The binder covers a largely helical surface of its target, a putative YdaS/YdaT antitoxin from Methylobacterium. Two adjacent phenylalanines form a hydrophobic patch there, bordered by charged side chains and followed by a loop.

Target sequence: MTDVRPLIEAAIRDRGSEARLAKACGVSQAAINKAKQVGRCSPNLAVRIEKACGISRRLLCPEFFRIPGENGAPIEGAAA

Starting design, an 85-residue minibinder: SESDKDIFARYYDFFVDELLKNGDKDIEEVAKVVIERIEKLPNPKLRDFLIKVFDKVAKAPNVDEAMNVLDEVAEVILEAAKKNN

In silico complex, binder last:
């Protein structure tokens, strides 16, 4: 289980507060705080943080977005 | 072979990439591109399911609602993958 709390804290610092990160992501402040306390980020929250702060969703939620292959464009082989 | 979770994750990932990369494209246009790719999947049950998911995404009024649709599906698939046997 990958602990992503340091990345969530980096996103909070980038926006200035949990409340500001929550606003930028379009989620409740409670959702941000829970993710920080648990050290895990849902696929949906990972995308929202990436959009707001540029932190890769593959780092925030590796169990979902960490896909074999190089570029993160999983077009080929998906049908295999 | 590739699990249902991995397959879904690839299309979710592709959808997000297209939205972030192409700010002028609307959700329906991006979802249709994704559906064209899904139609090539050999597993008919998974293919039909994913087409229904992305058709619902295509009809979402905004990016937040589209992502909520994907999040609901991601939760189900991720839990199923963890409880597989």
């Amino acid at each position: 289980m990958t602990d992503v709390r340091p990345l969530i804290e980096a996103a909070i610092r980038d926006r200035g507060s949990e409340a500001r990160l929550a606003k930028a992501c379009g989620v409740s402040q409670a959702a941000i705080n829970k993710a920080k306390q648990v050290g895990r980020c849902s696929p949906n929250l990972a995308v929202r943080i990436e959009k707001a702060c540029g932190i890769s969703r593959r780092l925030l939620c590796p169990e979902f977005f960490r896909i074999p292959g190089e570029n993160g464009a999983p077009i080929e082989g998906a049908a295999a | 072979s590739e699990s249902d979770k991995d397959i879904f994750a690839r299309y979710y990932d592709f959808f997000v990439d297209e939205l972030l990369k192409n700010g002028d494209k609307d959700i329906e246009e991006v979802a249709k591109v994704v559906i064209e790719r899904i139609e090539k999947l050999p597993n008919p049950k998974l293919r039909d399911f994913l087409i229904k998911v992305f058709d619902k995404v295509a009809k979402a009024p905004n990016v937040d609602e589209a992502m909520n649709v994907l999040d609901e599906v991601a939760e189900v698939i991720l839990e199923a993958a963890k409880k597989n046997n």

The binder's first and fourth helices surround target Phe64, while binder Asp13 and Asp64 form salt bridges with target arginines. Every mutation below is in the binder. All structures and binding effects are computed estimates that await experimental confirmation.

## Positions 16 and 71

What happens with Val16→Glu and Asp71→Gly? Predicted affinity is far lower than for the starting design. Val16 lay against target Val47 and Arg57, and Asp71 against target Asn44, but the variant cannot be placed reliably. Burying a charge or loosening a helix with glycine could each be responsible.

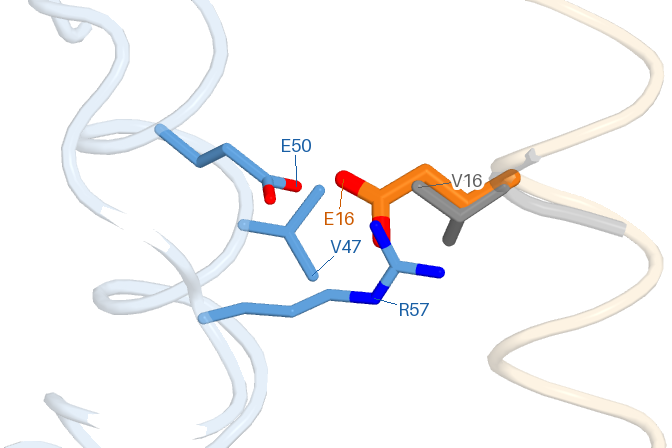
Val16→Glu is laid onto the earlier pose near target Val47, Glu50 and Arg57, with the old side chain gray, the new one orange and target residues blue. In every panel, a dashed line is a polar contact in that particular model; the description keeps to bonds found in a majority of the models.

## Positions 2 and 16

And if Val16→Glu is paired with Glu2→Asp? This too is predicted to be strongly deleterious, with no dependable binding geometry. Glu2 only grazed target Gly77, so suspicion falls on the shared Glu16, whose charge probably suits target Val47 poorly.

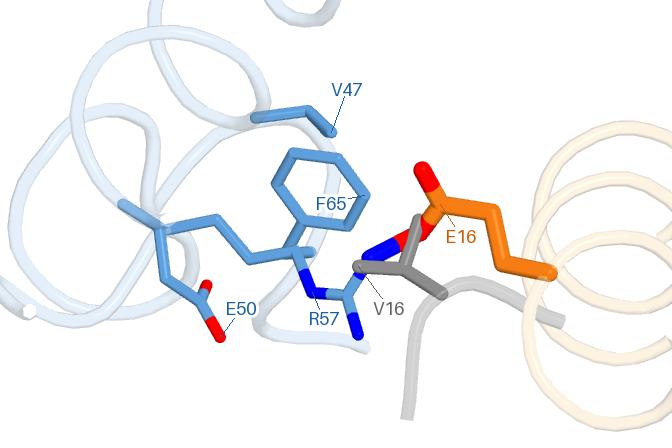
Val16→Glu is shown with target Val47, Glu50, Arg57 and Phe65.

## Position 71

What does Asp71→Thr do alone? It lowers predicted affinity and leaves the binder's placement uncertain. Aspartate may fit against target Asn44 better than branched threonine, which is also an indifferent helix former.

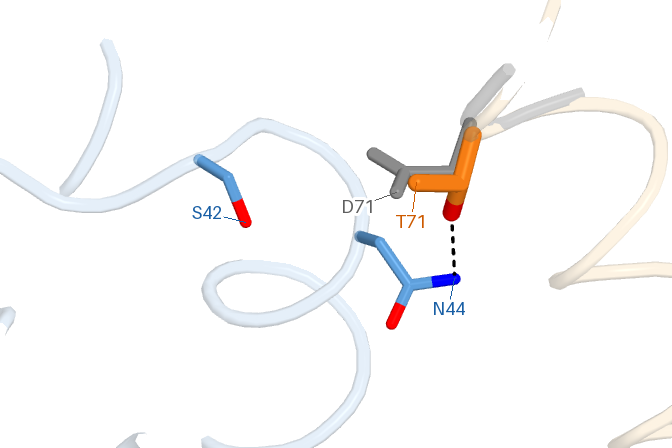
Asp71→Thr is shown with target Ser42 and Asn44.

## Positions 10 and 13

How does the binder fare with Arg10→Gln and Asp13→Leu? The pair is predicted to be deleterious, and its contacts cannot be trusted. Arg10 rested on target Ile67, Pro74 and Ala78, while Asp13 formed salt bridges with target Arg57 and Arg58. Leucine cannot supply that charge, a plausible cost, though either mutation may contribute.

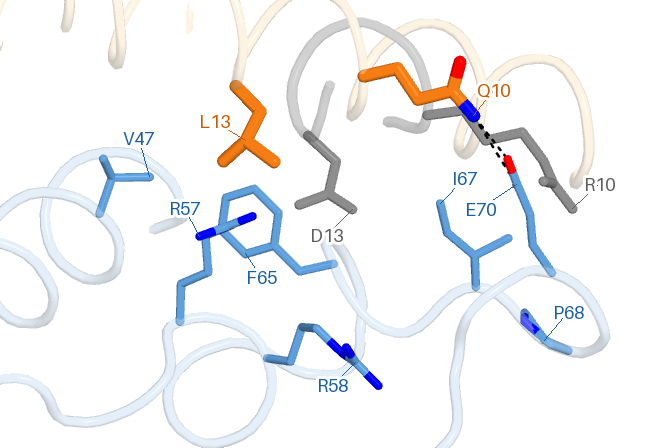
Asp13→Leu and Arg10→Gln appear with target Arg57, Arg58, Phe65 and Ile67.

## Position 9

What comes of Ala9→Val? It is predicted to be neutral and is not kept. Alanine touched target Phe64, and valine also reaches Phe65 and Ile67. Backbone hydrogen bonds from the binder to target Arg57 and Asn44 disappear, however, perhaps cancelling the gain.

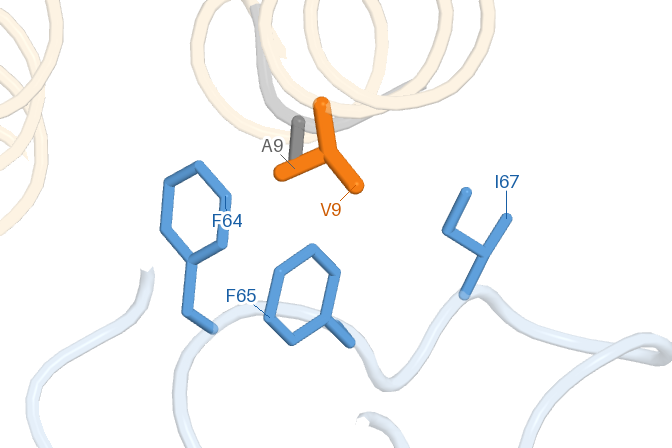
Ala9→Val is shown with target Phe64, Phe65 and Ile67.

## Positions 10 and 71

What about two aromatics, Arg10→Trp and Asp71→Tyr? Predicted affinity is lower, and no convincing complex emerges. The rings may fit poorly where arginine met the target's loop and aspartate met target Asn44, but their effects cannot be separated.

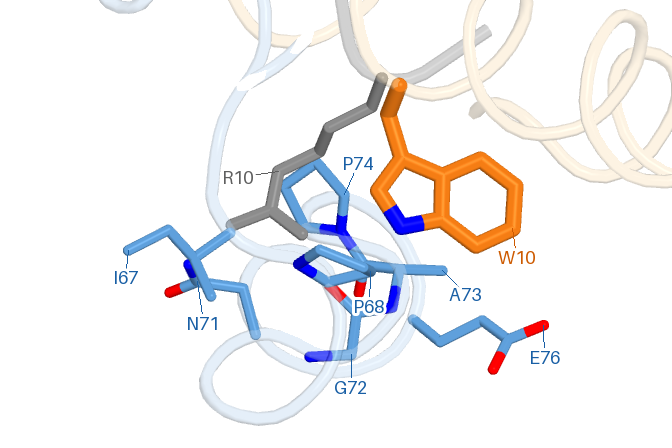
Arg10→Trp appears beside the target loop, including Ile67, Pro68 and Pro74.

## Positions 7 and 14

Do Ile7→Phe and Phe14→Tyr make a difference? Together they are predicted to be deleterious. Ile7 had no persistent target contact and Phe14 only brushed target Ile75. With the variant's placement uncertain, the contacts do not explain the loss.

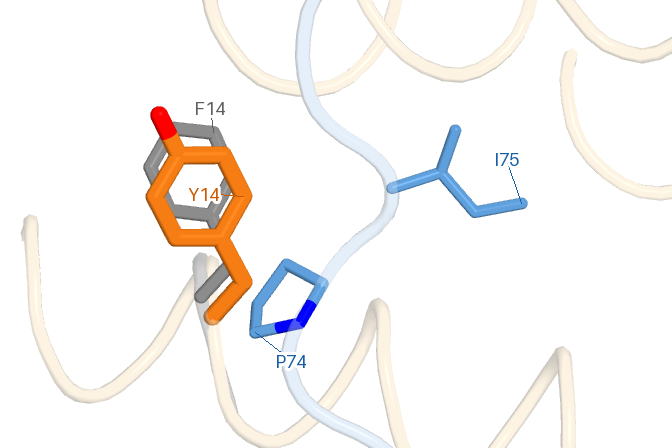
Phe14→Tyr is shown with target Pro74 and Ile75.

## Positions 14 and 64

Where do Phe14→Glu and Asp64→Tyr lead? Predicted affinity is much lower, with no reliable arrangement of the two chains. Tyrosine cannot reproduce the salt bridge from Asp64 to target Arg48. Phe14 hardly met the target, but replacing it with a charge might disturb the binder's own packing.

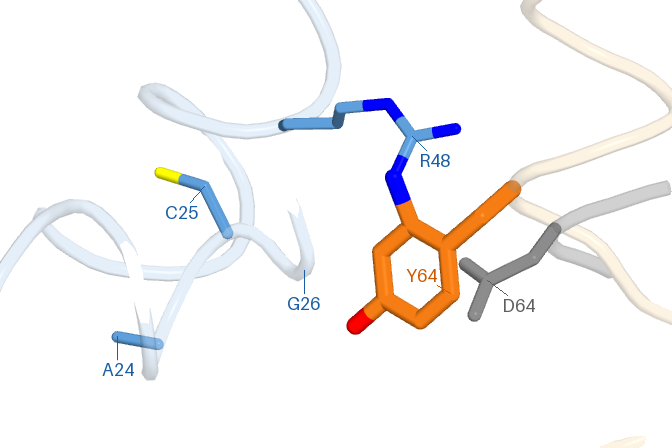
Asp64→Tyr appears with target Ala24, Cys25, Gly26 and Arg48.

## Position 17

How does Asp17→His compare? Predicted affinity is about unchanged, so the starting design remains the running best. Both side chains merely skim target Arg57, which may explain the tolerance. A new salt bridge from binder Asp24 to target Lys51 brings no evident net gain.

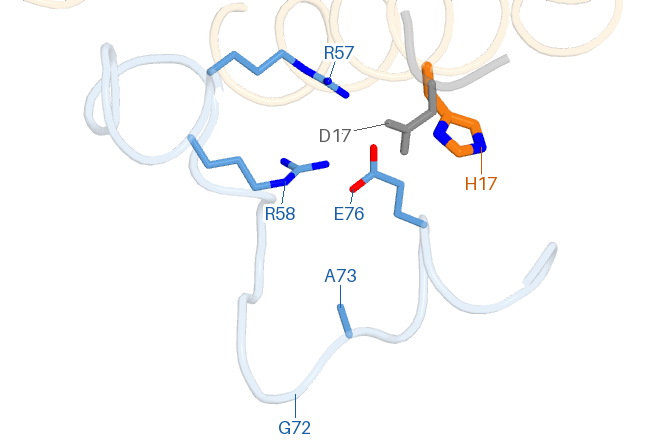
Asp17→His is shown with target Arg57, Arg58 and Glu76.

## Positions 2 and 41

What should we expect from Glu2→Tyr and Leu41→Lys? They are predicted to be strongly beneficial, and both enter the running best. Where Glu2 grazed target Gly77, tyrosine lies against target Pro68, and binder Lys5, Asp6 and Ala9 gain packing on target Phe64, Pro68 and Ile67, respectively. Position 41 loses its faint touch on target Ala78. Aromatic rings pack well on proline, making Tyr2 the likelier contributor, although neither mutation is tested alone.

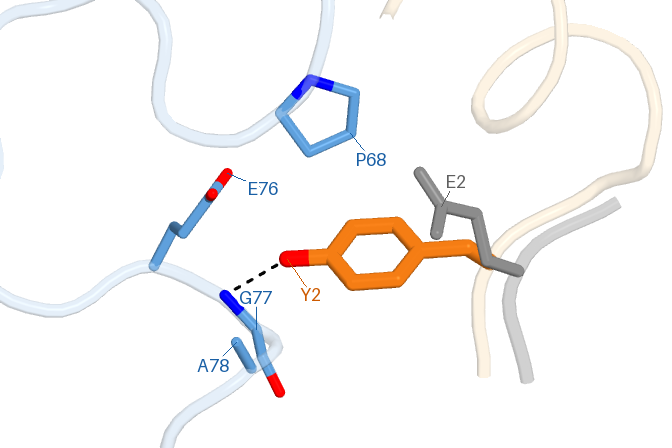
Glu2→Tyr appears with target Pro68, Glu76, Gly77 and Ala78.

## Position 9 in a new setting

What does Ala9→Val do in this background? Predicted affinity is now far lower, and the variant is dropped. Position 9 keeps target Phe64 but trades Ile67 for Phe65, and binder Lys5 stops packing on target Phe64. That rearrangement may matter, though it hardly explains so large a loss from a previously neutral mutation.

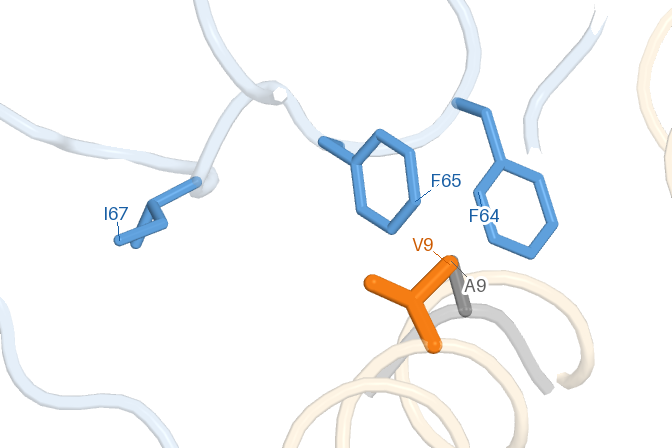
Ala9→Val is shown with target Phe64, Phe65 and Ile67.

## Positions 9 and 20

And if Ala9→Val comes with Leu20→Glu? Predicted affinity is higher than for the running best, and both are carried forward. Valine makes the same trade as before, while binder Tyr2 gains target Ile67 and binder Lys5 moves a hydrogen bond from the backbone of target Glu63 to that of Arg66.

Only Glu20 distinguishes this variant from the preceding one, so it earns the credit when Val9 is present. Like leucine, it lies against target Lys51. Its negative charge probably suits that neighbor better, although no salt bridge between them is modelled.

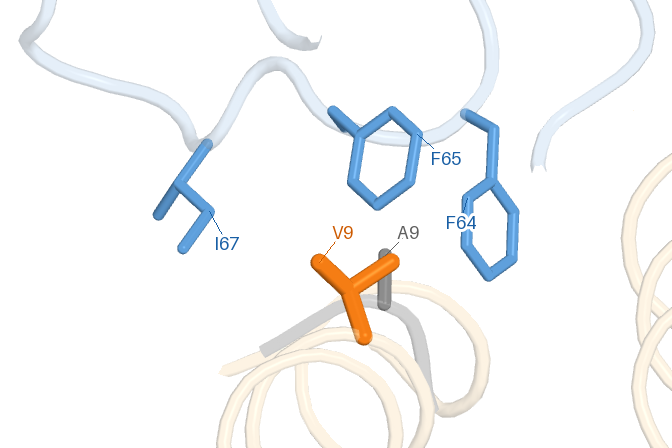
Ala9→Val appears beside target Phe64, Phe65 and Ile67.

## Positions 2 and 67

What follows from Tyr2→Ser and Met67→Gln? The combination is predicted to be strongly deleterious. Serine loses tyrosine's hold on target Ile67, while glutamine keeps methionine's contact with target Asn44 and adds a hydrogen bond to target Arg48. The binder shifts, and its Tyr12 loses contacts with target Pro43 and Asn44. The new bond apparently cannot make up for these losses.

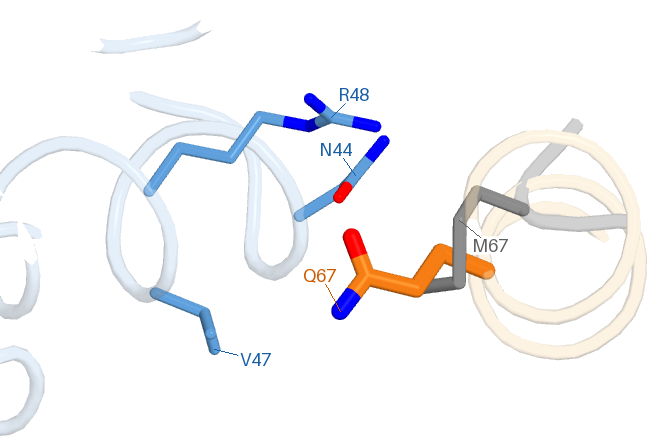
Met67→Gln is shown with target Asn44, Val47 and Arg48.

## Position 78

What is the effect of Leu78→Val? It is predicted to be beneficial and joins the running best. Both side chains sit against target Glu63 and Phe64, so the contacts leave the gain unexplained. The shorter one may simply fit more comfortably.

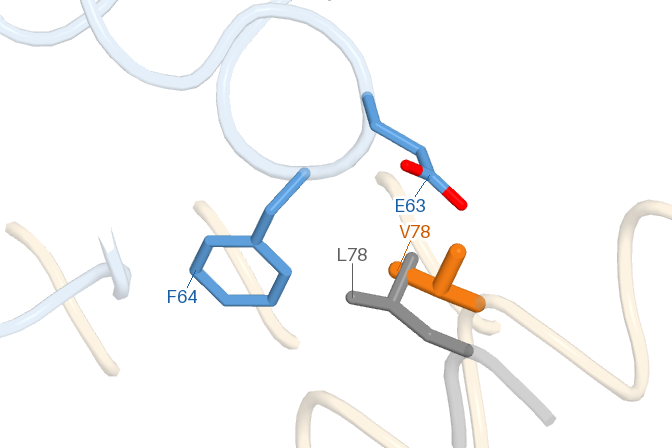
Leu78→Val appears with target Glu63 and Phe64.

## Position 74

How does the interface respond to Ala74→Trp? Predicted affinity is far lower, and the binder finds no trustworthy placement. Alanine sat directly against target Phe64, probably leaving too little room for tryptophan's double ring.

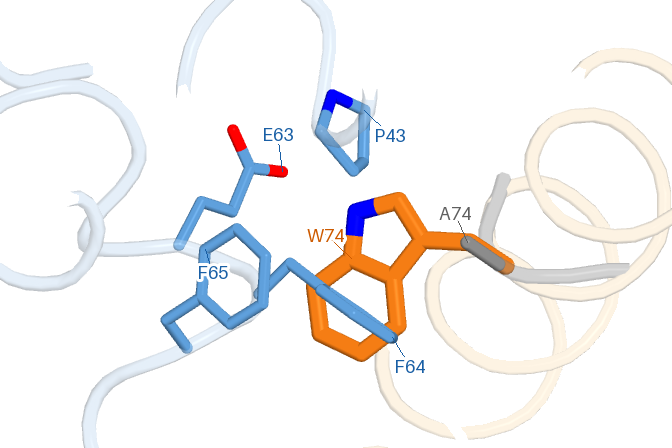
Ala74→Trp is laid onto the earlier pose near target Pro43, Glu63, Phe64 and Phe65.

## Positions 5 and 16

What do Lys5→Leu and Val16→Thr bring? They are predicted to be deleterious and are not kept. Leucine touches target Phe64 and Arg66 but cannot make lysine's hydrogen bonds to their backbone. The more polar threonine loses valine's packing on target Val47 and only brushes Arg57. The binder also shifts, losing contacts with target Ile67, and either mutation could be the cause.

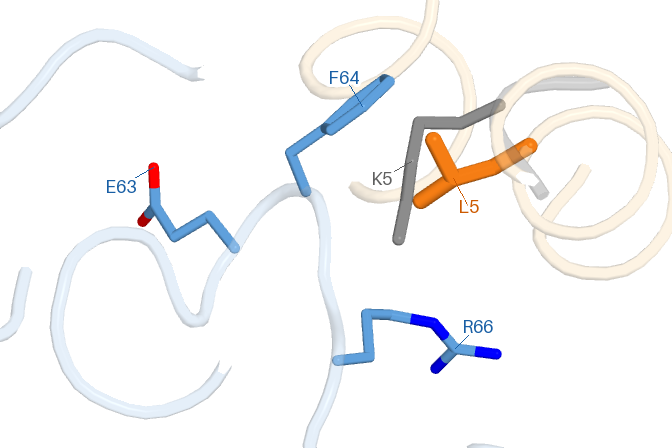
Lys5→Leu is shown with target Glu63, Phe64 and Arg66.

## What the target wants

The best design carries Glu2→Tyr, Ala9→Val, Leu20→Glu, Leu41→Lys and Leu78→Val, and its predicted affinity is far higher than that of the starting design.

Final sequence: SYSDKDIFVRYYDFFVDELEKNGDKDIEEVAKVVIERIEKKPNPKLRDFLIKVFDKVAKAPNVDEAMNVLDEVAEVIVEAAKKNN

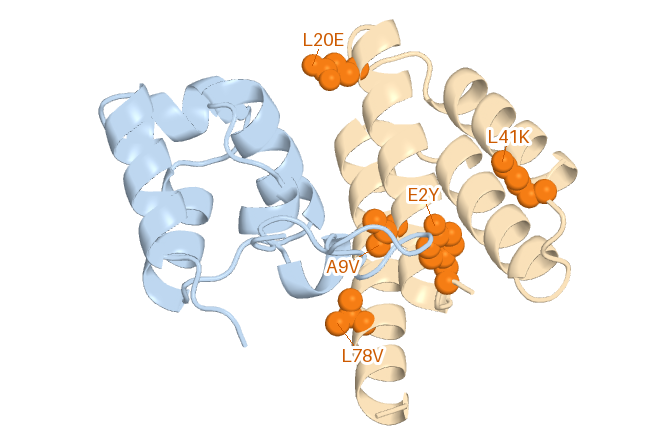
The final complex shows the target in pale blue and the binder in pale orange, with side chains that differ from the start as orange spheres.

The predictions favor a snug hydrophobic surround for target Phe64, built from binder Phe8, Val9, Tyr12, Ala74 and Val78. Compact side chains suit positions 74 and 78, while the effect of valine at 9 depends on the rest of the sequence. Nearby, the models appear to prefer an aromatic at binder position 2 against the target's loop, a nonpolar residue at 16 against target Val47, a hydrogen bond donor at 5 and aspartate at 71 beside target Asn44.

Around this core, the predictions favor complementary charges: binder Asp13 at target Arg57 and Arg58, binder Asp64 at target Arg48, and binder Glu20 and Asp24 near target Lys51. They argue against great bulk at binder position 74, charge or polarity at 16, and removing the acids at 13, 64 or 71, though several of these preferences rest on paired mutations.